# Substitutions in a minibinder against a putative cyanobacterial endonuclease

An exposed β-strand poses a mixed chemical problem: its backbone needs hydrogen-bond partners, while its side chains can set oily and charged groups side by side. The site considered here, on a putative restriction endonuclease domain-containing protein from Cyanophyceae, has this character. The binder is a 70-residue miniprotein. All structures and binding outcomes described here are computed predictions, not measurements.

Target sequence: MIAIPHYFSAEEYLQWEDQQEEKHEYVDGMIYAIAGASESHVDVTTNLTVILANHLRGRDCKLFPSDMRLNIASKNIYYYPDLLVTCDERDRLNKKHKNYPCLIIEVLSESTEAKDRGVKFAHYQTIESLQEYVLVSQWEQRVEVFRRDRKFWLLQTYTIDEIVELQSINIEIPIAAIYESVDFDR

Starting binder sequence: KKVYLVLFYDSDDDGEELLEEAKEIVRRYFAERGRDSSDYIRRVERRFDEFLRRFDDDDGDALLLPIPID

The binder's first strand pairs with target Trp153 and Leu155. Its first helix lies over target Phe152 and the charged run Asp149, Arg150 and Lys151. Below, residues numbered up to 70 belong to the binder, and those above 120 to the target. Each trial modifies the baseline, meaning the best design so far.

Trial 1. Tyr4→Trp + Ala22→Trp alters a strand residue whose backbone bonds to target Leu155 and a helix residue resting on Phe152. The predicted complex appears far less stable than the baseline. No reliable binding arrangement emerges. An indole may not fit where a methyl group meets Phe152, although either substitution could be responsible.

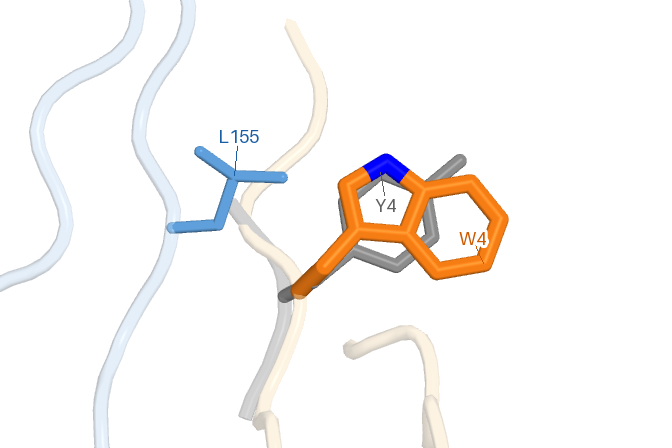
Tyr4→Trp beside target Leu155, with the old side chain in gray, the new in orange and target residues in blue. Each close-up shows one of several predicted models, with close polar atoms joined by dashes; the text goes by what most predictions agree on, which may be fewer bonds.

Trial 2. Leu5→Glu + Val6→Phe + Leu18→Glu + Ala22→Phe replaces Val6, which pairs with and lies against target Trp153, and three residues touching Phe152. Leu5 also meets Leu154, and Leu18 meets Lys151. The modelled interface is far worse than the baseline's. The binder again has no dependable placement, plausibly because carboxylates and extra bulk disrupt a close nonpolar fit.

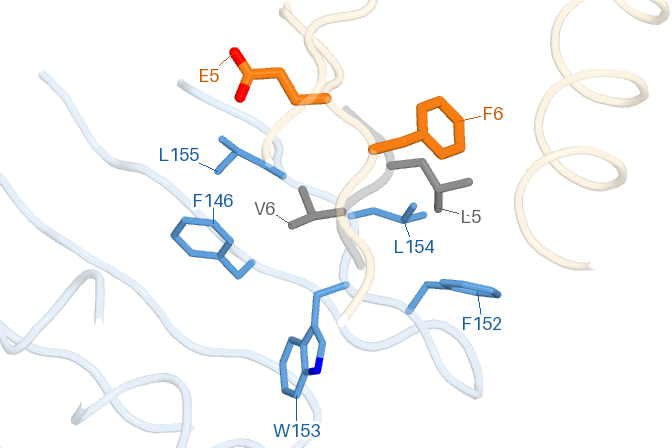
Val6→Phe and Leu5→Glu with target Phe146 and Phe152 through Leu155.

Trial 3. Val3→Ile + Ile25→Gln changes residues contacting target Leu154 and Gln156, and Asp149 and Phe152, respectively. Predicted binding moves sharply downward. Ile3 keeps only Leu154. Gln25 still touches Phe152 and hydrogen-bonds to the backbone of Asp149 and Lys151, but Leu7, Asp13 and Leu18 all lose Lys151. The new bonds and added packing elsewhere apparently fail to compensate.

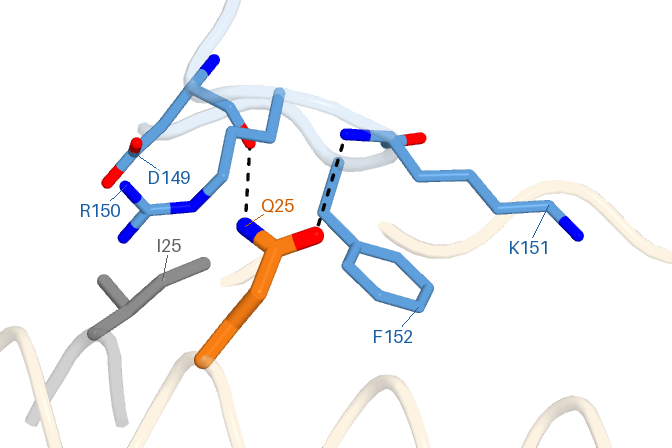
Ile25→Gln with target Asp149, Arg150, Lys151 and Phe152.

Trial 4. Leu18→Trp + Glu21→Met + Ala22→Val + Ile25→Glu rebuilds the helix face over target Phe152, including Glu21, which also touches Arg150 and bonds to the Lys151 backbone. The predicted verdict is impaired binding. The binder shifts, and Glu25 forms a salt bridge with Arg150 while Met21 meets Lys151. Trp18 and Val22 make no lasting contact, suggesting that the larger residues unseat the helix.

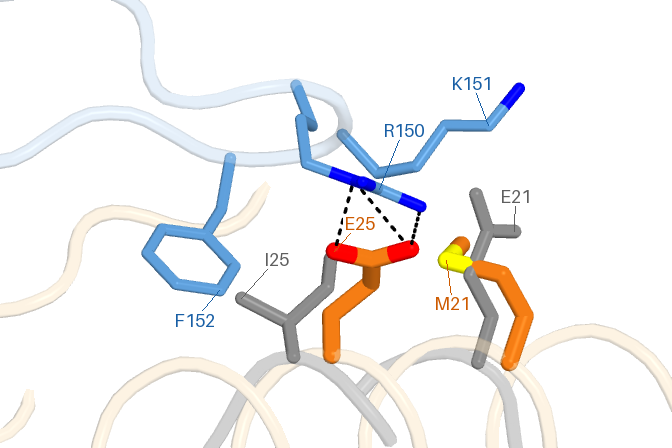
Ile25→Glu and Glu21→Met with target Arg150, Lys151 and Phe152, the old binder overlaid on the new pose.

Trial 5. Lys1→Gly + Glu21→Leu replaces the terminal residue lying against target Glu162 and the glutamate contacting Arg150, Lys151 and Phe152. Binding is expected to get stronger, and this design becomes the baseline. Gly1 makes a backbone hydrogen bond to Glu162. Leu21 gives up the Lys151 bond but packs against Arg150 and Phe152, while Val3 loses Gln156 and Leu5 loses Leu154. Leucine may suit the ring and the arginine's hydrocarbon stem better than a carboxylate does, though its share of the gain is unknown.

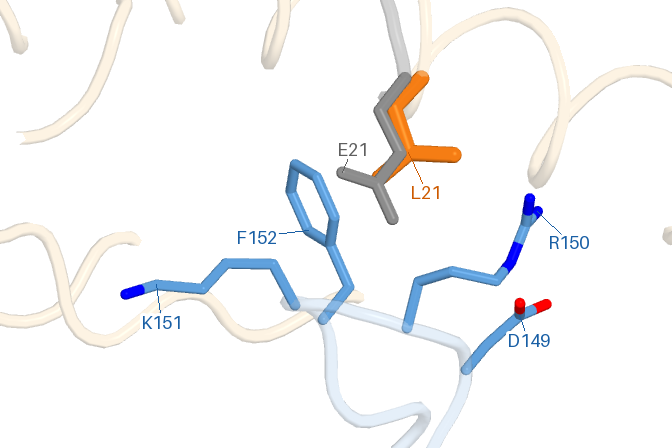
Glu21→Leu with target Asp149, Arg150, Lys151 and Phe152.

Trial 6. Val6→Gln + Arg28→Trp removes the valine against target Trp153 and the arginine that bridges to Asp149 near the like-charged Arg150. The modelled complex appears much less stable. Gln6 keeps the backbone pairing and reaches Phe121, but neither it nor Phe8 packs on Trp153. Trp28 has no steady partner. Losing both nonpolar cover and an ion pair probably explains the decline.

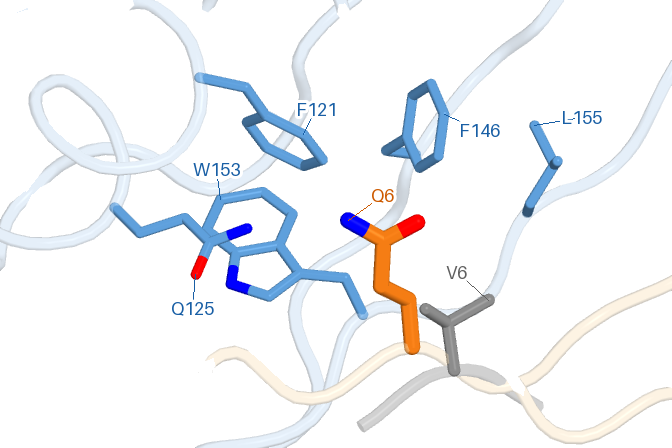
Val6→Gln with target Phe121, Gln125, Phe146, Trp153 and Leu155.

Trial 7. Asp13→Ile + Leu18→Trp + Ala22→Leu + Phe48→Val alters the salt bridge to target Lys151 and three residues around Phe152, of which Leu18 also touches Lys151. The predicted interface is far poorer than the baseline's. Trp18 and Leu22 still reach Phe152, but Val48 falls short. Ile13 only grazes Lys151, and Leu7 and position 18 lose it. Leaving this lysine largely unattended is a likely cost.

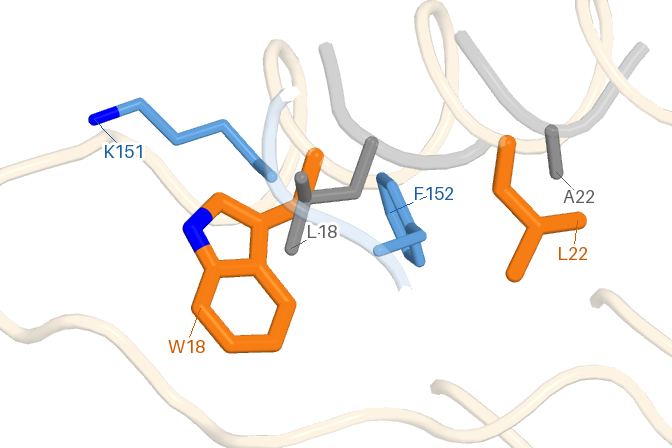
Leu18→Trp and Ala22→Leu with target Lys151 and Phe152.

Trial 8. Tyr4→Phe + Leu7→Phe + Leu18→Tyr + Tyr29→Phe changes two leucines spanning target Lys151 and Phe152, and tyrosines that in this baseline touch Leu155 and Leu154, respectively. Computed binding moves steeply downward. Phe4 and Tyr18 preserve their predecessors' contacts, but Phe7 loses Lys151, Phe29 disengages and the Asp13 salt bridge disappears. Rigid rings may fit around the lysine less well than leucines.

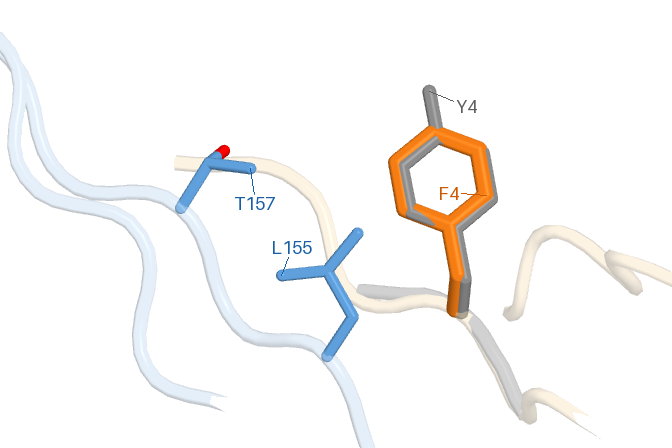
Tyr4→Phe with target Leu155 and Thr157.

Trial 9. Lys2→Pro + Phe8→Tyr + Arg43→His + Leu64→Met replaces Lys2, backbone-bonded to target Thr157, Phe8, against Phe121, Gln125 and Trp153, and two residues without steady target contact. The predicted verdict is improvement, and all four join the baseline. Tyr8 keeps Phe121 and Gln125 but not Trp153. Pro2 loses the bonds and brushes Leu155 through Thr157, Met64 grazes Leu155, and His43 stays clear. Val3 regains Gln156 and Leu5 regains Leu154. Proline might steady the start of the strand, but the contacts single out no cause.

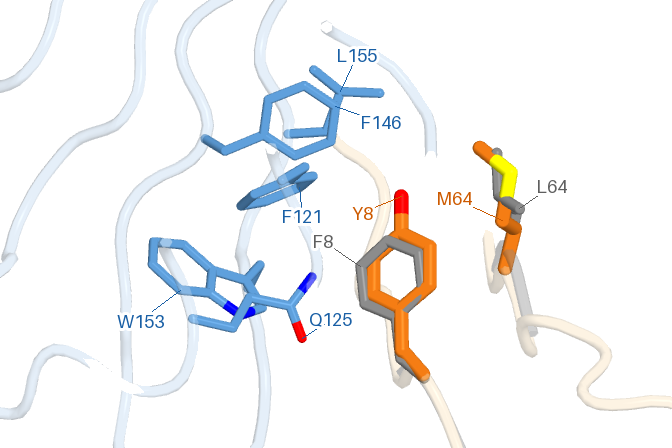
Phe8→Tyr and Leu64→Met with target Phe121, Gln125, Phe146, Trp153 and Leu155.

Trial 10. Tyr4→His + Leu7→Met + Ile25→Val + Ile67→Thr alters contacts with target Leu155 (Tyr4), Lys151 and Phe152 (Leu7), Asp149 and Phe152 (Ile25) and, marginally, Leu154 (Ile67). Binding is expected to get much weaker. His4 retains only backbone pairing, Met7 only Phe152 and Val25 only Asp149. Thr67 disengages, and Leu18 loses both its partners. Thinner nonpolar packing is the probable reason.

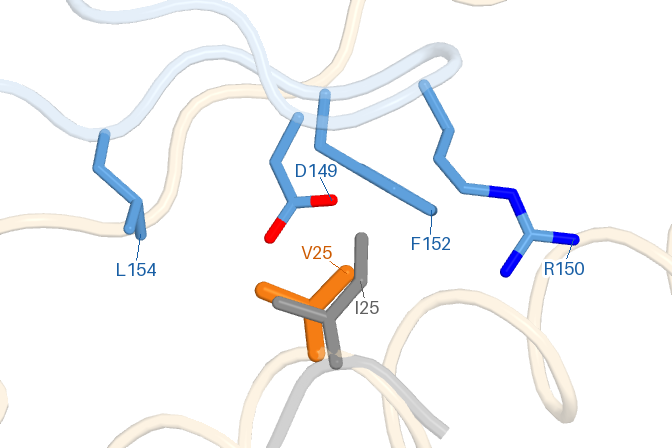
Ile25→Val with target Asp149, Arg150, Phe152 and Leu154.

Trial 11. Leu7→Met + Leu18→Asp replaces both leucines spanning target Lys151 and Phe152. The predicted complex appears far less stable. Met7 touches only Phe152, while Asp18 leaves the ring and forms a salt bridge with Lys151. An exposed ion pair, competing with water, seems a poor exchange for hydrophobic contact.

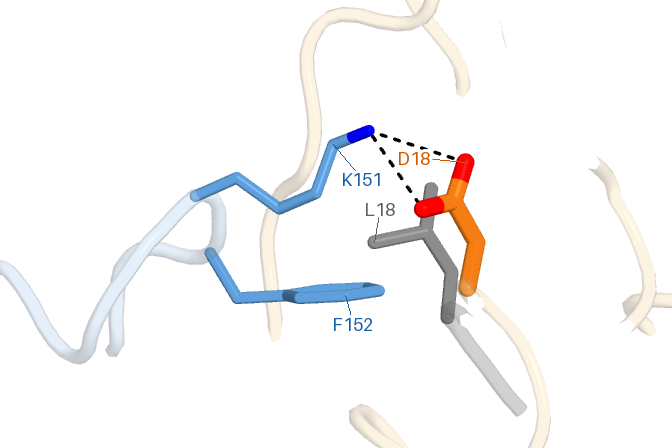
Leu18→Asp with target Lys151 and Phe152.

Trial 12. Leu5→Arg + Ile25→Met + Met64→Glu + Ile67→His changes Leu5, on target Phe152 and Leu154, Ile25, on Asp149 and Phe152, and light contacts with Leu155 and Leu154. The modelled interface is much worse than the baseline's. No trustworthy placement remains. As in trial 2, a charge at position 5 is a suspect, since its partners are nonpolar.

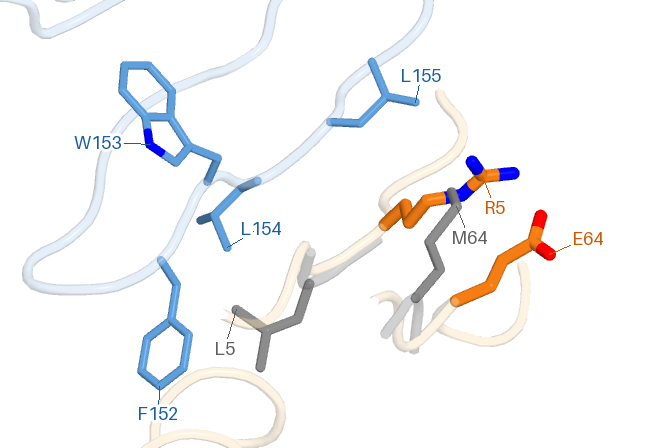
Leu5→Arg and Met64→Glu with target Phe152 through Leu155.

Trial 13. Leu7→Met + Arg28→Lys makes conservative changes to the leucine on target Lys151 and Phe152 and the arginine paired with Asp149. Predicted binding moves downward. Met7 again misses Lys151, and Lys28 holds no steady contact, although Tyr8 gains a backbone hydrogen bond to Lys151. Leucine's branching and arginine's reach may each matter. The milder decline than in trial 11, which shares Met7, suggests that Asp18 costs more than Lys28.

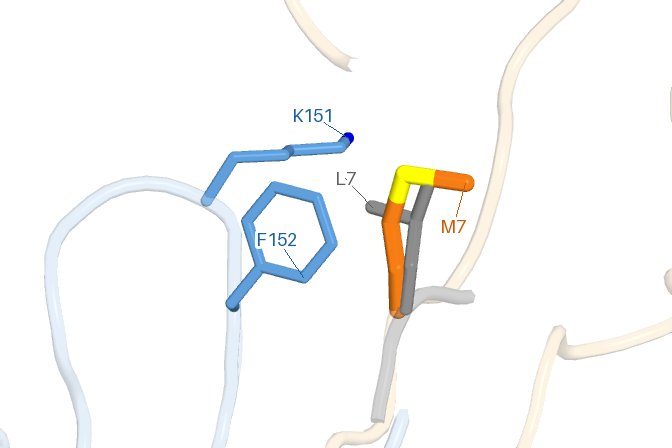
Leu7→Met with target Lys151 and Phe152.

Trial 14. Tyr4→Phe + Leu5→His + Glu24→Ser + Arg28→Gln alters strand residues on target Leu155 (Tyr4) and Phe152 and Leu154 (Leu5), and the salt bridges to Arg150 and Asp149. The computed verdict is severe impairment. The binder has no credible docked position. Phe4 was compatible with docking in trial 8, so the polar His5 or the missing ion pairs are likelier causes.

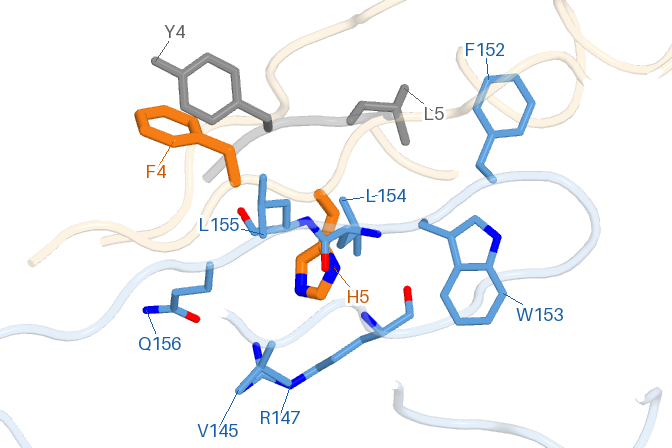
Leu5→His and Tyr4→Phe with target Val145, Arg147 and Phe152 through Gln156, the variant overlaid on the earlier design's pose.

Trial 15. Glu50→Ala + Arg53→Ala trims two residues of the second helix that have no steady target contact. Binding is expected to stay about the same, and the baseline is retained. Neither alanine engages the target, consistent with positions outside the interface.

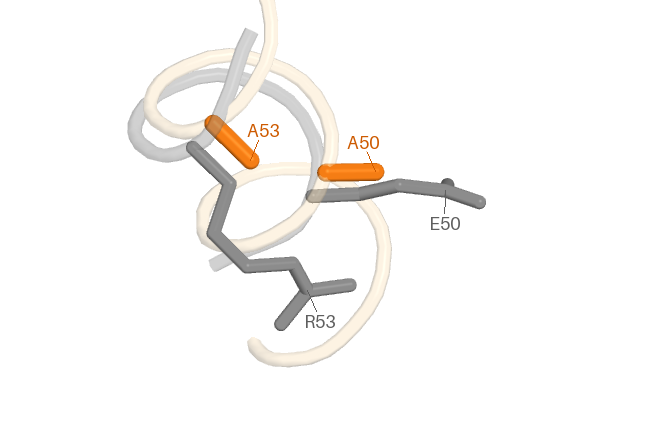
Glu50→Ala and Arg53→Ala, with no target residue near enough to be drawn.

Trial 16. Leu7→Lys + Tyr8→Asn + Leu18→Asp + Asp59→Gly replaces the leucines on target Lys151 and Phe152, the ring against Phe121 and Gln125, and a loop residue without target contact. The modelled complex appears much less stable. Lys7 keeps both contacts but brings a like charge toward Lys151. Asp18 again bridges to that lysine and leaves Phe152, Asn8 only skims Gln125, and Gly59 stays clear. Reduced hydrophobic cover probably contributes.

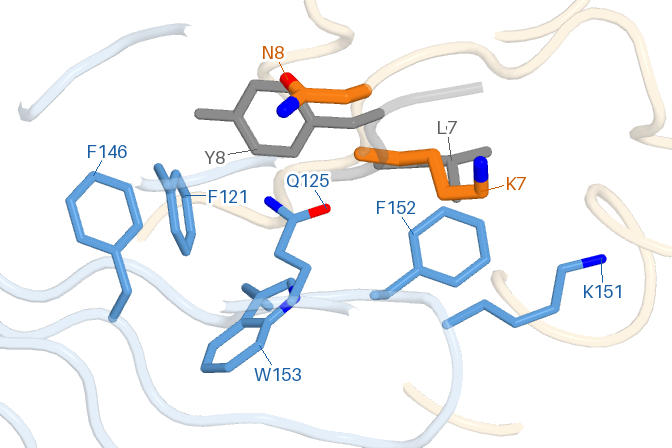
Tyr8→Asn and Leu7→Lys with target Phe121, Gln125, Phe146 and Lys151 through Trp153.

Trial 17. Tyr4→Leu + Leu5→Met + Leu18→His + Leu21→Val changes the tyrosine on target Leu155 and three leucines around Phe152, which also touch Leu154, Lys151 and Arg150, respectively. The predicted interface is worse than the baseline's. Leu4, His18 and Val21 keep the same partners, but Met5 loses Phe152 and Val6 stops packing on Trp153. Ile25 and Tyr29 gain Leu154, apparently too little to offset looser contact with the two rings.

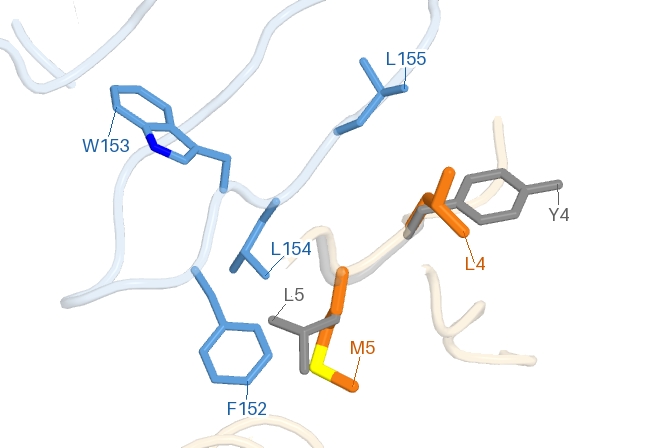
Tyr4→Leu and Leu5→Met with target Phe152 through Leu155.

The best design is that of trial 9, carrying Lys1→Gly + Lys2→Pro + Phe8→Tyr + Glu21→Leu + Arg43→His + Leu64→Met. It is predicted to bind far better than the starting design, with a confidently modelled interface.

Final binder sequence: GPVYLVLYYDSDDDGEELLELAKEIVRRYFAERGRDSSDYIRHVERRFDEFLRRFDDDDGDALMLPIPID

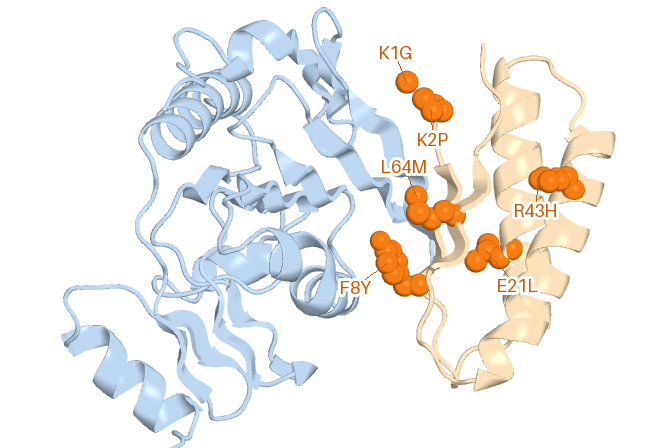
The whole final complex, with the target in pale blue, the binder in pale orange and side chains that differ from the start as orange spheres.

Because substitutions always came in groups, preferences at single positions are inferences. The predictions favor a binder strand paired through Tyr4 and Val6 with target Leu155 and Trp153, and an aromatic residue at position 8 against Phe121 and Gln125. They favor enclosing target Phe152 with branched aliphatic side chains (Leu5, Leu7, Leu18, Leu21 and Ile25), a small Ala22 and the ring of Phe48. Charges are favored at the rim, where binder Asp13, Glu24 and Arg28 pair with target Lys151, Arg150 and Asp149. The predictions argue against polar or charged residues at position 5, extra bulk at 22, substitutes for leucine at 7 and 18, and trading packing on Phe152 for another salt bridge.